# Mutations in a minibinder against a Sordariomycetes SSCRP protein

The target was an SSCRP protein from Sordariomycetes, possibly a single domain of it: MFFNSIATLAIFAVGALARDSLHFVNCGEGANGNPASDSVIVFCNDDSNCHFNPAPSNYCVVSSGGTLTTWERSGDCTFTTGVRVNWSIRTDARNQPDFSTVGSAGNGAQNFSCMKDNSPVMYVDSFGQACKSIYYCF

The starting design was a 63-residue minibinder: QFSVEEYLEKQAERDQSGEVSAADLGKEVDKVYSDYYDKGELTYKESAQFRRFLFEDNQAADQ

Backbone model:
């Protein structure tokens, strides 16, 4: 019997290959906490090394002014570089286990599959807010 | 001493050998990751290695 899991194992050198990613990020707690709160998409050139405040060209503001977005929908955001990212996260994603596949994204050149993250702090923004990864996409 | 890289390499071998399905392996790795994460015992890079493995394993389970 031929069982084909080999394609997944092509990544035996886990951590040796840089991989582009998107993170859907909430900074702060929202309007009742900090009016500087926002929701952003962060592009990571190397996902394993994406725990620094991103340069302006590497994040895209989806919601600001103390309002955090509802990611569990379809939407888009255009980065300052002109790159447009579209996403679609299923409406029940908050009820799914962490690390479940819950949606997709694209930037016109790459297609990404998105998983529910466990809300880890990725970085602290220039306002001192914890910025937590809600979904991550490869 | 626990090495995330060595642990994940071993799990990839188990998947390749057919010892465990991708779906069952994903549950095992998720639990190990969650336990270490909850204890604050992982660096950012180690956590990213787990999350990338879980992504790849999940893609294989969908086949």
């Amino acid at each position: 019997m031929f069982f084909n899991s080999i394609a997944t194992l092509a990544i035996f050198a886990v951590g040796a290959l840089a991989r582009d990613s998107l993170h859907f990020v909430n900074c702060g707690e929202g309007a009742n906490g900090n009016p500087a709160s926002d929701s952003v998409i962060v592009f990571c050139n190397d996902d394993s090394n994406c725990h620094f405040n991103p340069a302006p060209s590497n994040y895209c503001v989806v919601s600001s002014g103390g309002t955090l977005t509802t990611w569990e929908r379809s939407g888009d955001c255009t980065f300052t570089t002109g790159v447009r990212v579209n996403w679609s996260i299923r409406t029940d994603a908050r009820n799914q286990p962490d690390f479940s596949t819950v949606g997709s994204a694209g930037n016109g050149a790459q297609n990404f599959s998105c998983m529910k993250d466990n809300s880890p702090v990725m970085y602290v923004d220039s306002f001192g807010q914890a910025c937590k990864s809600i979904y991550y996409c490869f | 001493q626990f090495s995330v890289e060595e642990y994940l390499e071993k799990q990839a071998e188990r998947d390749q050998s057919g010892e465990v399905s991708a779906a069952d392996l994903g549950k095992e790795v998720d639990k190990v990751y969650s336990d270490y994460y909850d204890k604050g015992e992982l660096t950012y890079k180690e956590s990213a290695q787990f999350r990338r493995f879980l992504f790849e394993d999940n893609q294989a389970a969908d086949q």

The binder's first helix lay against a hydrophobic helix near the target's N-terminus, and its second against target loop residues Phe99 and Pro120. Its third crossed the target strands bearing Met115, Tyr136 and Phe138 and reached the loop around Cys50.

All structures were computed, and each effect reflects a prediction model's assessment of the interface, not a measurement. Each trial was made from, and compared with, the best design so far, termed the template.

## R52M

In simulations of the complex, the R52M variant was predicted to bind about as favorably as the template, which was retained. Methionine in helix 3 still packed against target Arg19 and Phe138. Losing a hydrogen bond to the target's Leu17 backbone may have offset relief from charge repulsion with Arg19.

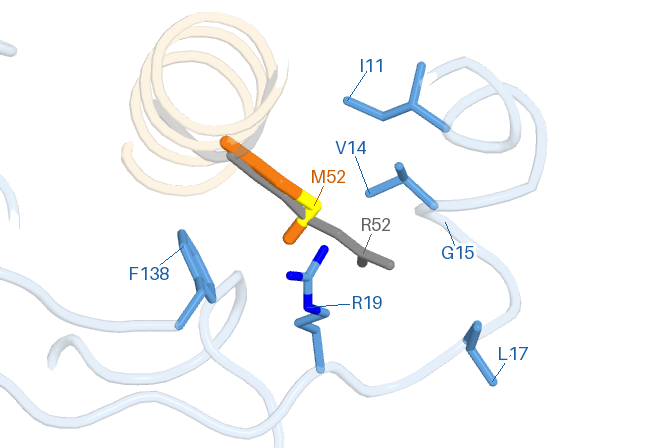
R52M, with the old side chain gray, the new one orange, and target residues including Leu17, Arg19 and Phe138 blue. The close-ups each come from a single predicted structure, whose polar contacts are dashed; a bond that most other predictions lack is treated as absent in the text.

## D30P

D30P brought a large loss of predicted affinity. Binder Asp30 had rested against target Phe99, but the variant could not be placed reliably. Proline, which lacks a backbone amide hydrogen, probably disrupted helix 2.

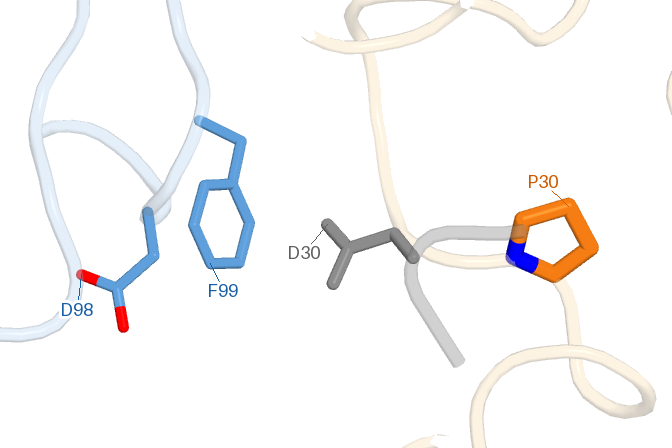
D30P superimposed on the template's pose, beside target Asp98 and Phe99.

## Y44K/Q49A

Y44K/Q49A was predicted to be strongly affinity-reducing. In binder helix 3, Tyr44 had packed against target Ser48, Cys50, His51 and Met122, whereas Gln49 only grazed target Gly15. No dependable complex emerged; removal of the ring was the likelier cause, although the mutations were not separated.

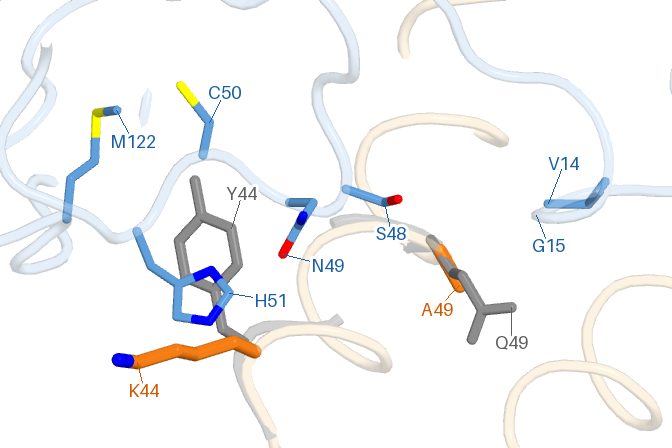
Y44K/Q49A superimposed on the template's pose, near target Gly15, Cys50, His51 and Met122.

## Y44F

The modelled Y44F variant bound far less favorably than the template. Removing only the hydroxyl left the binder's position uncertain, suggesting that the site around target Cys50 and His51 needed a polar tip as well as a ring.

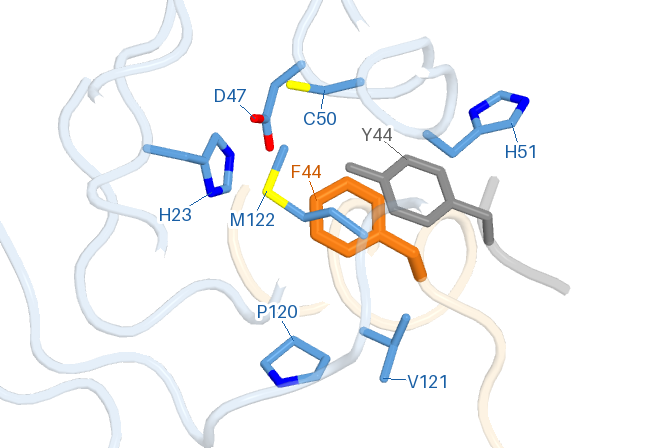
Y44F among target Asp47, Cys50, His51 and Met122.

## Y33F/F55L

Predicted affinity fell steeply with Y33F/F55L. Binder Tyr33 had contacted target Phe99, and binder Phe55 had covered target Ser113, Met115 and Phe138. The variant lacked a reliable pose, and either the missing hydroxyl or the missing ring could have been responsible.

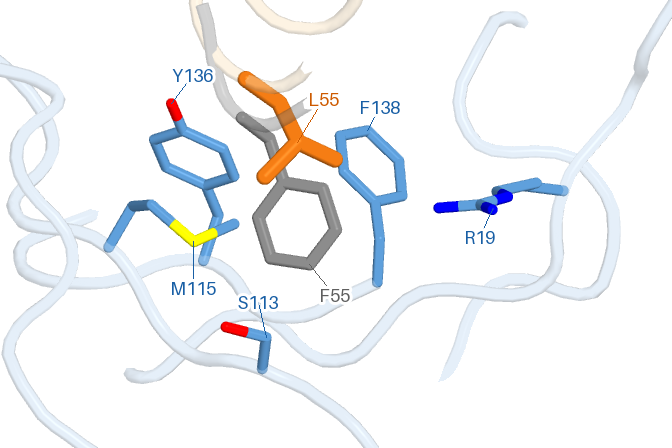
F55L facing target Ser113, Met115 and Phe138.

## K45Y

The prediction classed K45Y as strongly affinity-reducing. Lys45, in binder helix 3, had only brushed target Ser48, so its contacts did not explain why the variant found no convincing placement.

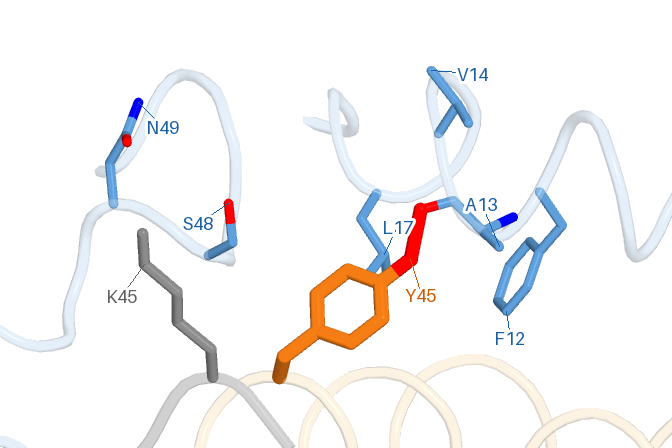
K45Y near target Val14, Leu17, Ser48 and Asn49.

## F55H

F55H was predicted to bind much less favorably than the template. Its binding geometry was unresolved. Histidine is aromatic but smaller and more polar than phenylalanine, and probably suited the hydrophobic surface of target Met115 and Phe138 poorly.

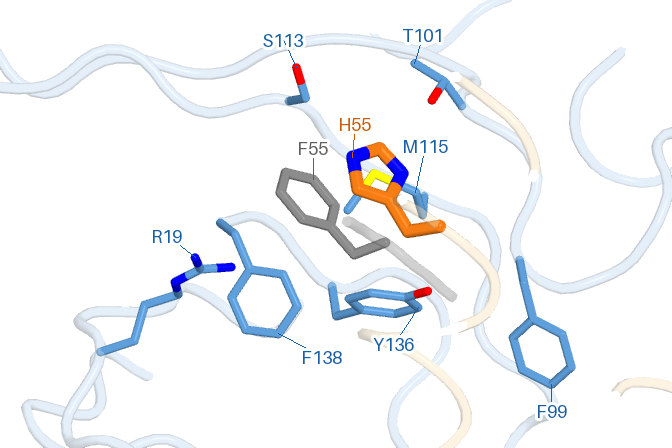
F55H with target Ser113, Met115, Tyr136 and Phe138.

## N58A

N58A gave a gain in predicted affinity and became the template. Alanine kept the packing against target Met115 but gave up a hydrogen bond to target Thr101. Its greater helix propensity may have stabilized helix 3 enough to outweigh that bond.

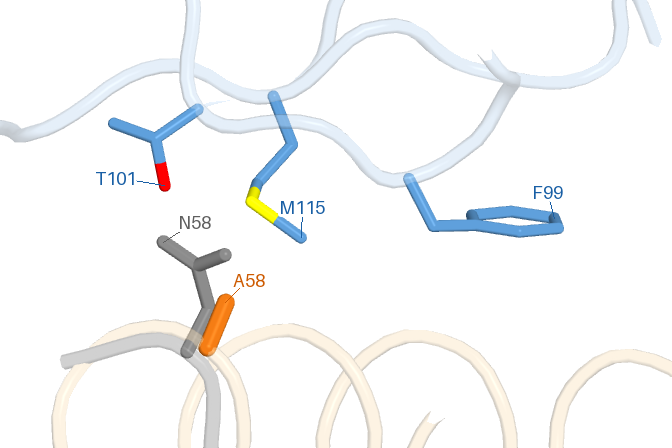
N58A beside target Phe99, Thr101 and Met115.

## L54I

L54I was computed to reduce affinity sharply. Isoleucine still touched target Phe99, but neighboring binder Arg51 lost its contact with that ring, its salt bridge to target Asp117 and its backbone hydrogen bond with target Tyr136, pairing instead with target Asp47. Branching close to the backbone of helix 3 may have displaced the arginine.

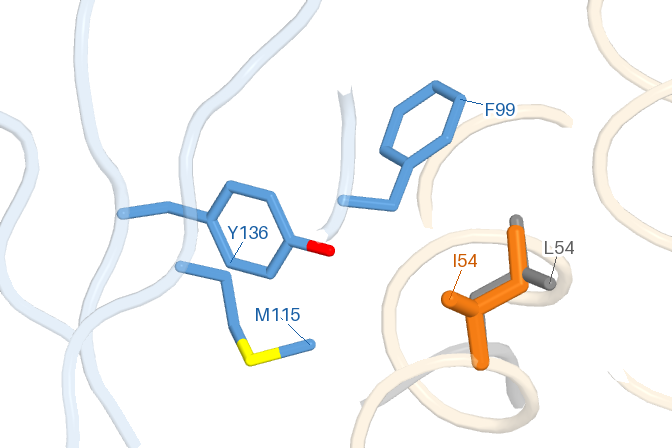
L54I with target Phe99, Met115 and Tyr136.

## Y33E

Modelled binding of Y33E was far less favorable than that of the template. A charged carboxylate replaced the helix 2 ring that had lain against target Phe99, and no trustworthy pose remained, plausibly because aromatic packing was lost.

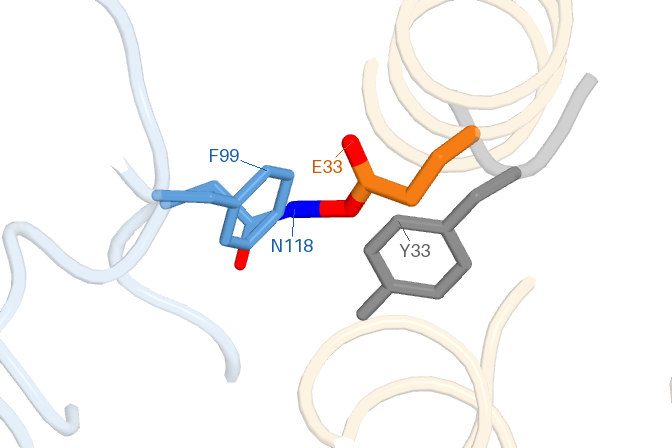
Y33E beside target Phe99 and Asn118.

## D15F

D15F raised predicted affinity and was carried forward. In helix 1, aspartate had scarcely reached target Thr8, whereas phenylalanine packed against target Phe12. Binder Glu56 and Asp57 also gained contact with that ring, and binder Leu8 with target Val14. A nonpolar side chain apparently suited the target's hydrophobic helix better.

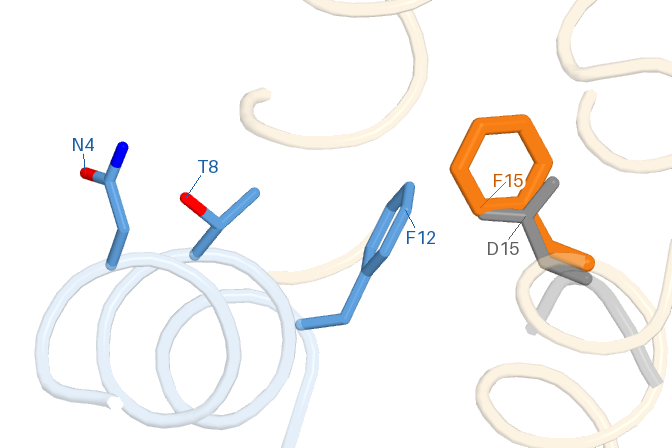
D15F with target Asn4, Thr8 and Phe12.

## S34L

S34L was predicted to weaken binding greatly. Ser34, in binder helix 2, had made no persistent target contact, and the variant could not be positioned with confidence, so the contacts offered no explanation.

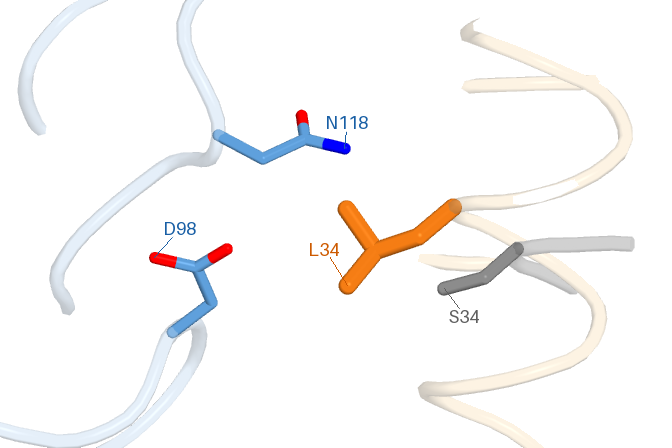
S34L near target Asp98 and Asn118.

## S34L/D57L

S34L/D57L was predicted to bind more favorably than the template and replaced it. Binder Leu34 now reached target Phe99, while leucine at position 57 in helix 3 kept aspartate's contact with target Phe12, presumably a better match for that nonpolar ring. Adding D57L thus reversed the effect of S34L alone, although D57L was never tested by itself.

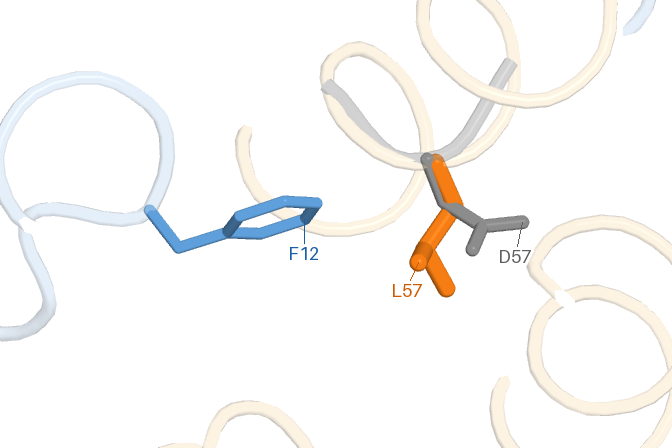
D57L beside target Phe12.

## L8R/E56Q

L8R/E56Q led to a loss of predicted affinity. Binder position 8 lost its packing against target Val14. Binder position 56 lost its salt bridge to target Arg19 and its packing against Ile11 and Phe12, leaving only glancing contacts. Either mutation could have loosened the hold on the target helix.

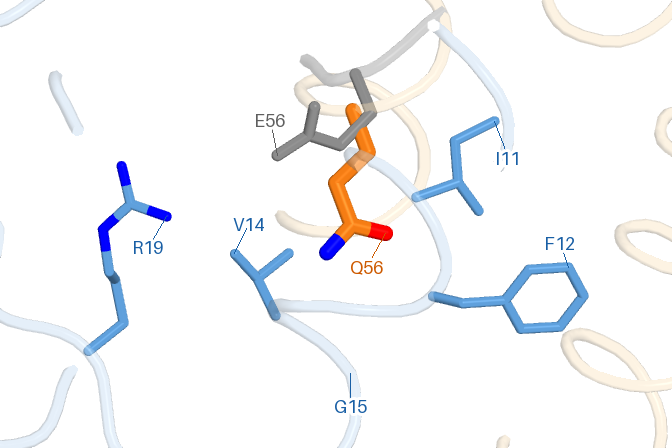
E56Q with target Ile11, Phe12, Val14 and Arg19.

## Q16L/Y44V

Computation marked Q16L/Y44V as strongly affinity-reducing. Binder Gln16 had touched target Thr8, and binder Tyr44 had both packed against target Cys50 and hydrogen-bonded to its backbone. Valine lacks that reach and hydroxyl, which may explain the uncertain pose, though Q16L could have contributed.

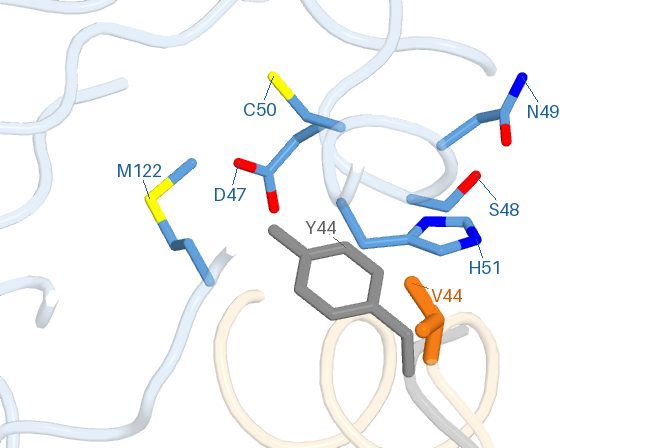
Y44V superimposed on the template's pose, among target Ser48, Cys50, His51 and Met122.

## Y37V

The Y37V variant was predicted to bind less favorably than the template. Tyr37, in binder helix 2, had rested on target Pro120, while valine made no lasting contact. Aromatic rings pack well against proline, and valine was probably too short to substitute.

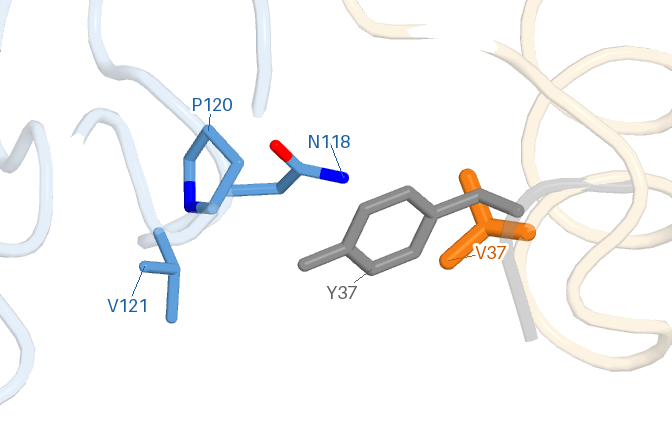
Y37V near target Asn118, Pro120 and Val121.

## E13R/D30A

Predicted affinity rose with E13R/D30A, which became the template. Binder Arg13 reached target Phe12, where glutamate had made no stable contact, and binder Ala30 kept the packing against target Phe99. Elsewhere, binder Tyr33 gained a hydrogen bond to target Asn118, and packing along the target helix shifted. Arginine can interact favorably with rings and alanine favors helices, but neither mutation could be credited alone.

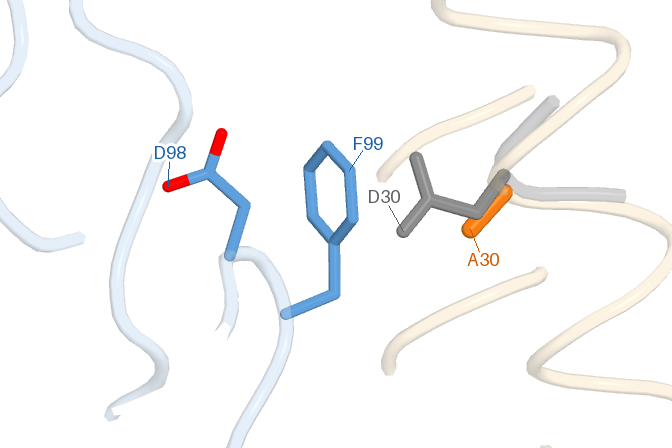
D30A beside target Asp98 and Phe99.

## Y33H

Y33H was predicted to be affinity-reducing. Histidine still met target Phe99 but lost the packing and hydrogen bond with target Asn118, probably through its shorter reach. Binder Arg51 shifted from target Phe99 toward Asn118, and binder Tyr44 lost its hydrogen bond to the target backbone.

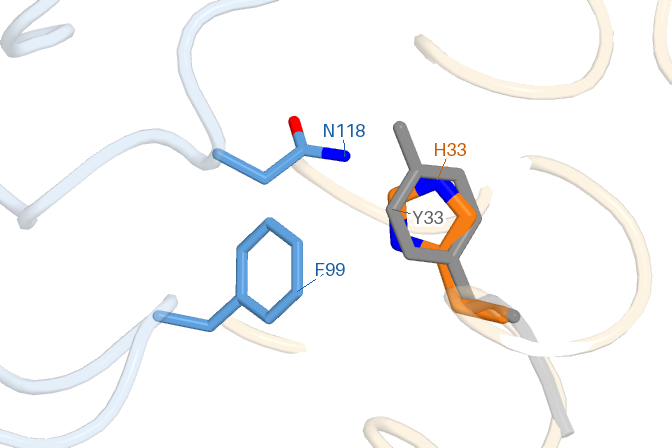
Y33H with target Phe99 and Asn118.

## F53M/F55L

In the modelled complex, F53M/F55L bound far less favorably than the template. Binder position 53 lost contact with target Ile11 and Val14, while binder Leu55 stayed on target Met115 and Phe138 but exchanged Ser113 for Tyr136. Binder Tyr33 also parted from target Asn118. The two rings may have braced helix 3, but their contributions were not separated.

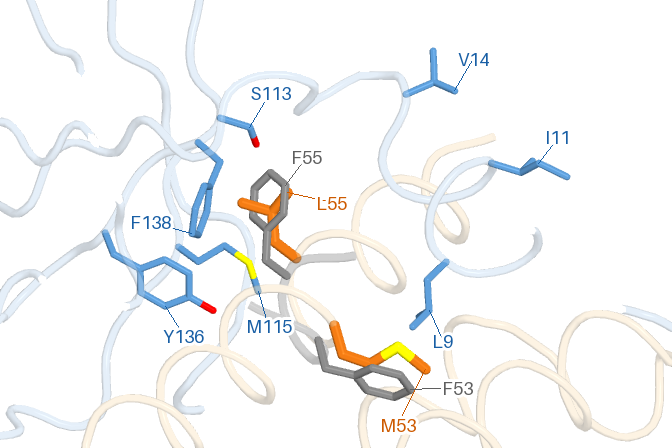
F53M/F55L with target Ile11, Val14, Met115 and Phe138.

## E13R/D15F/D30A/S34L/D57L/N58A

The best design combined these mutations and was predicted, with a confident interface, to bind far more favorably than the start: QFSVEEYLEKQARRFQSGEVSAADLGKEVAKVYLDYYDKGELTYKESAQFRRFLFELAQAADQ

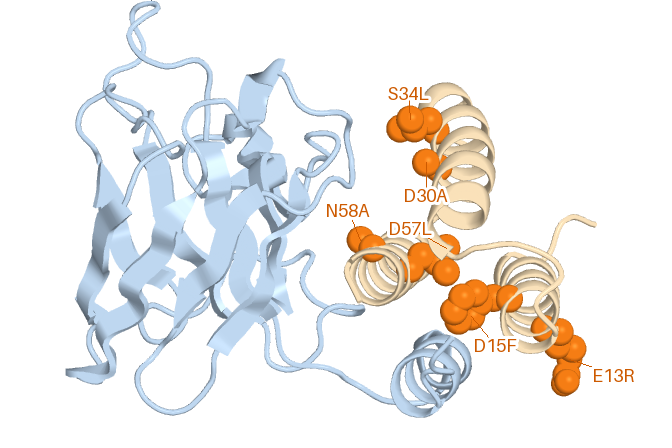
The final complex, with the target pale blue, the binder pale orange and side chains differing from the start as orange spheres.

## What the predictions favor

The predictions favored an interface carried by aromatic binder residues. Tyr44 offered a ring and hydroxyl to the target's Cys50 loop, Tyr33 spanned target Phe99 and Asn118, Tyr37 covered target Pro120, and Phe55 lay over target Met115 and Phe138. Binder Arg51, supported by Leu54, paired with target Asp117, and binder Glu56 with target Arg19.

Facing the target's hydrophobic helix, the preferred binder carried nonpolar Phe15, Phe53 and Leu57. Alanine suited binder position 58, and Ala30 was favored together with Arg13, whereas Leu34 was favored only alongside Leu57. The predictions argued against shrinking the aromatic anchors or removing the Tyr44 hydroxyl, and against proline at binder position 30, tyrosine at 45 and isoleucine at 54.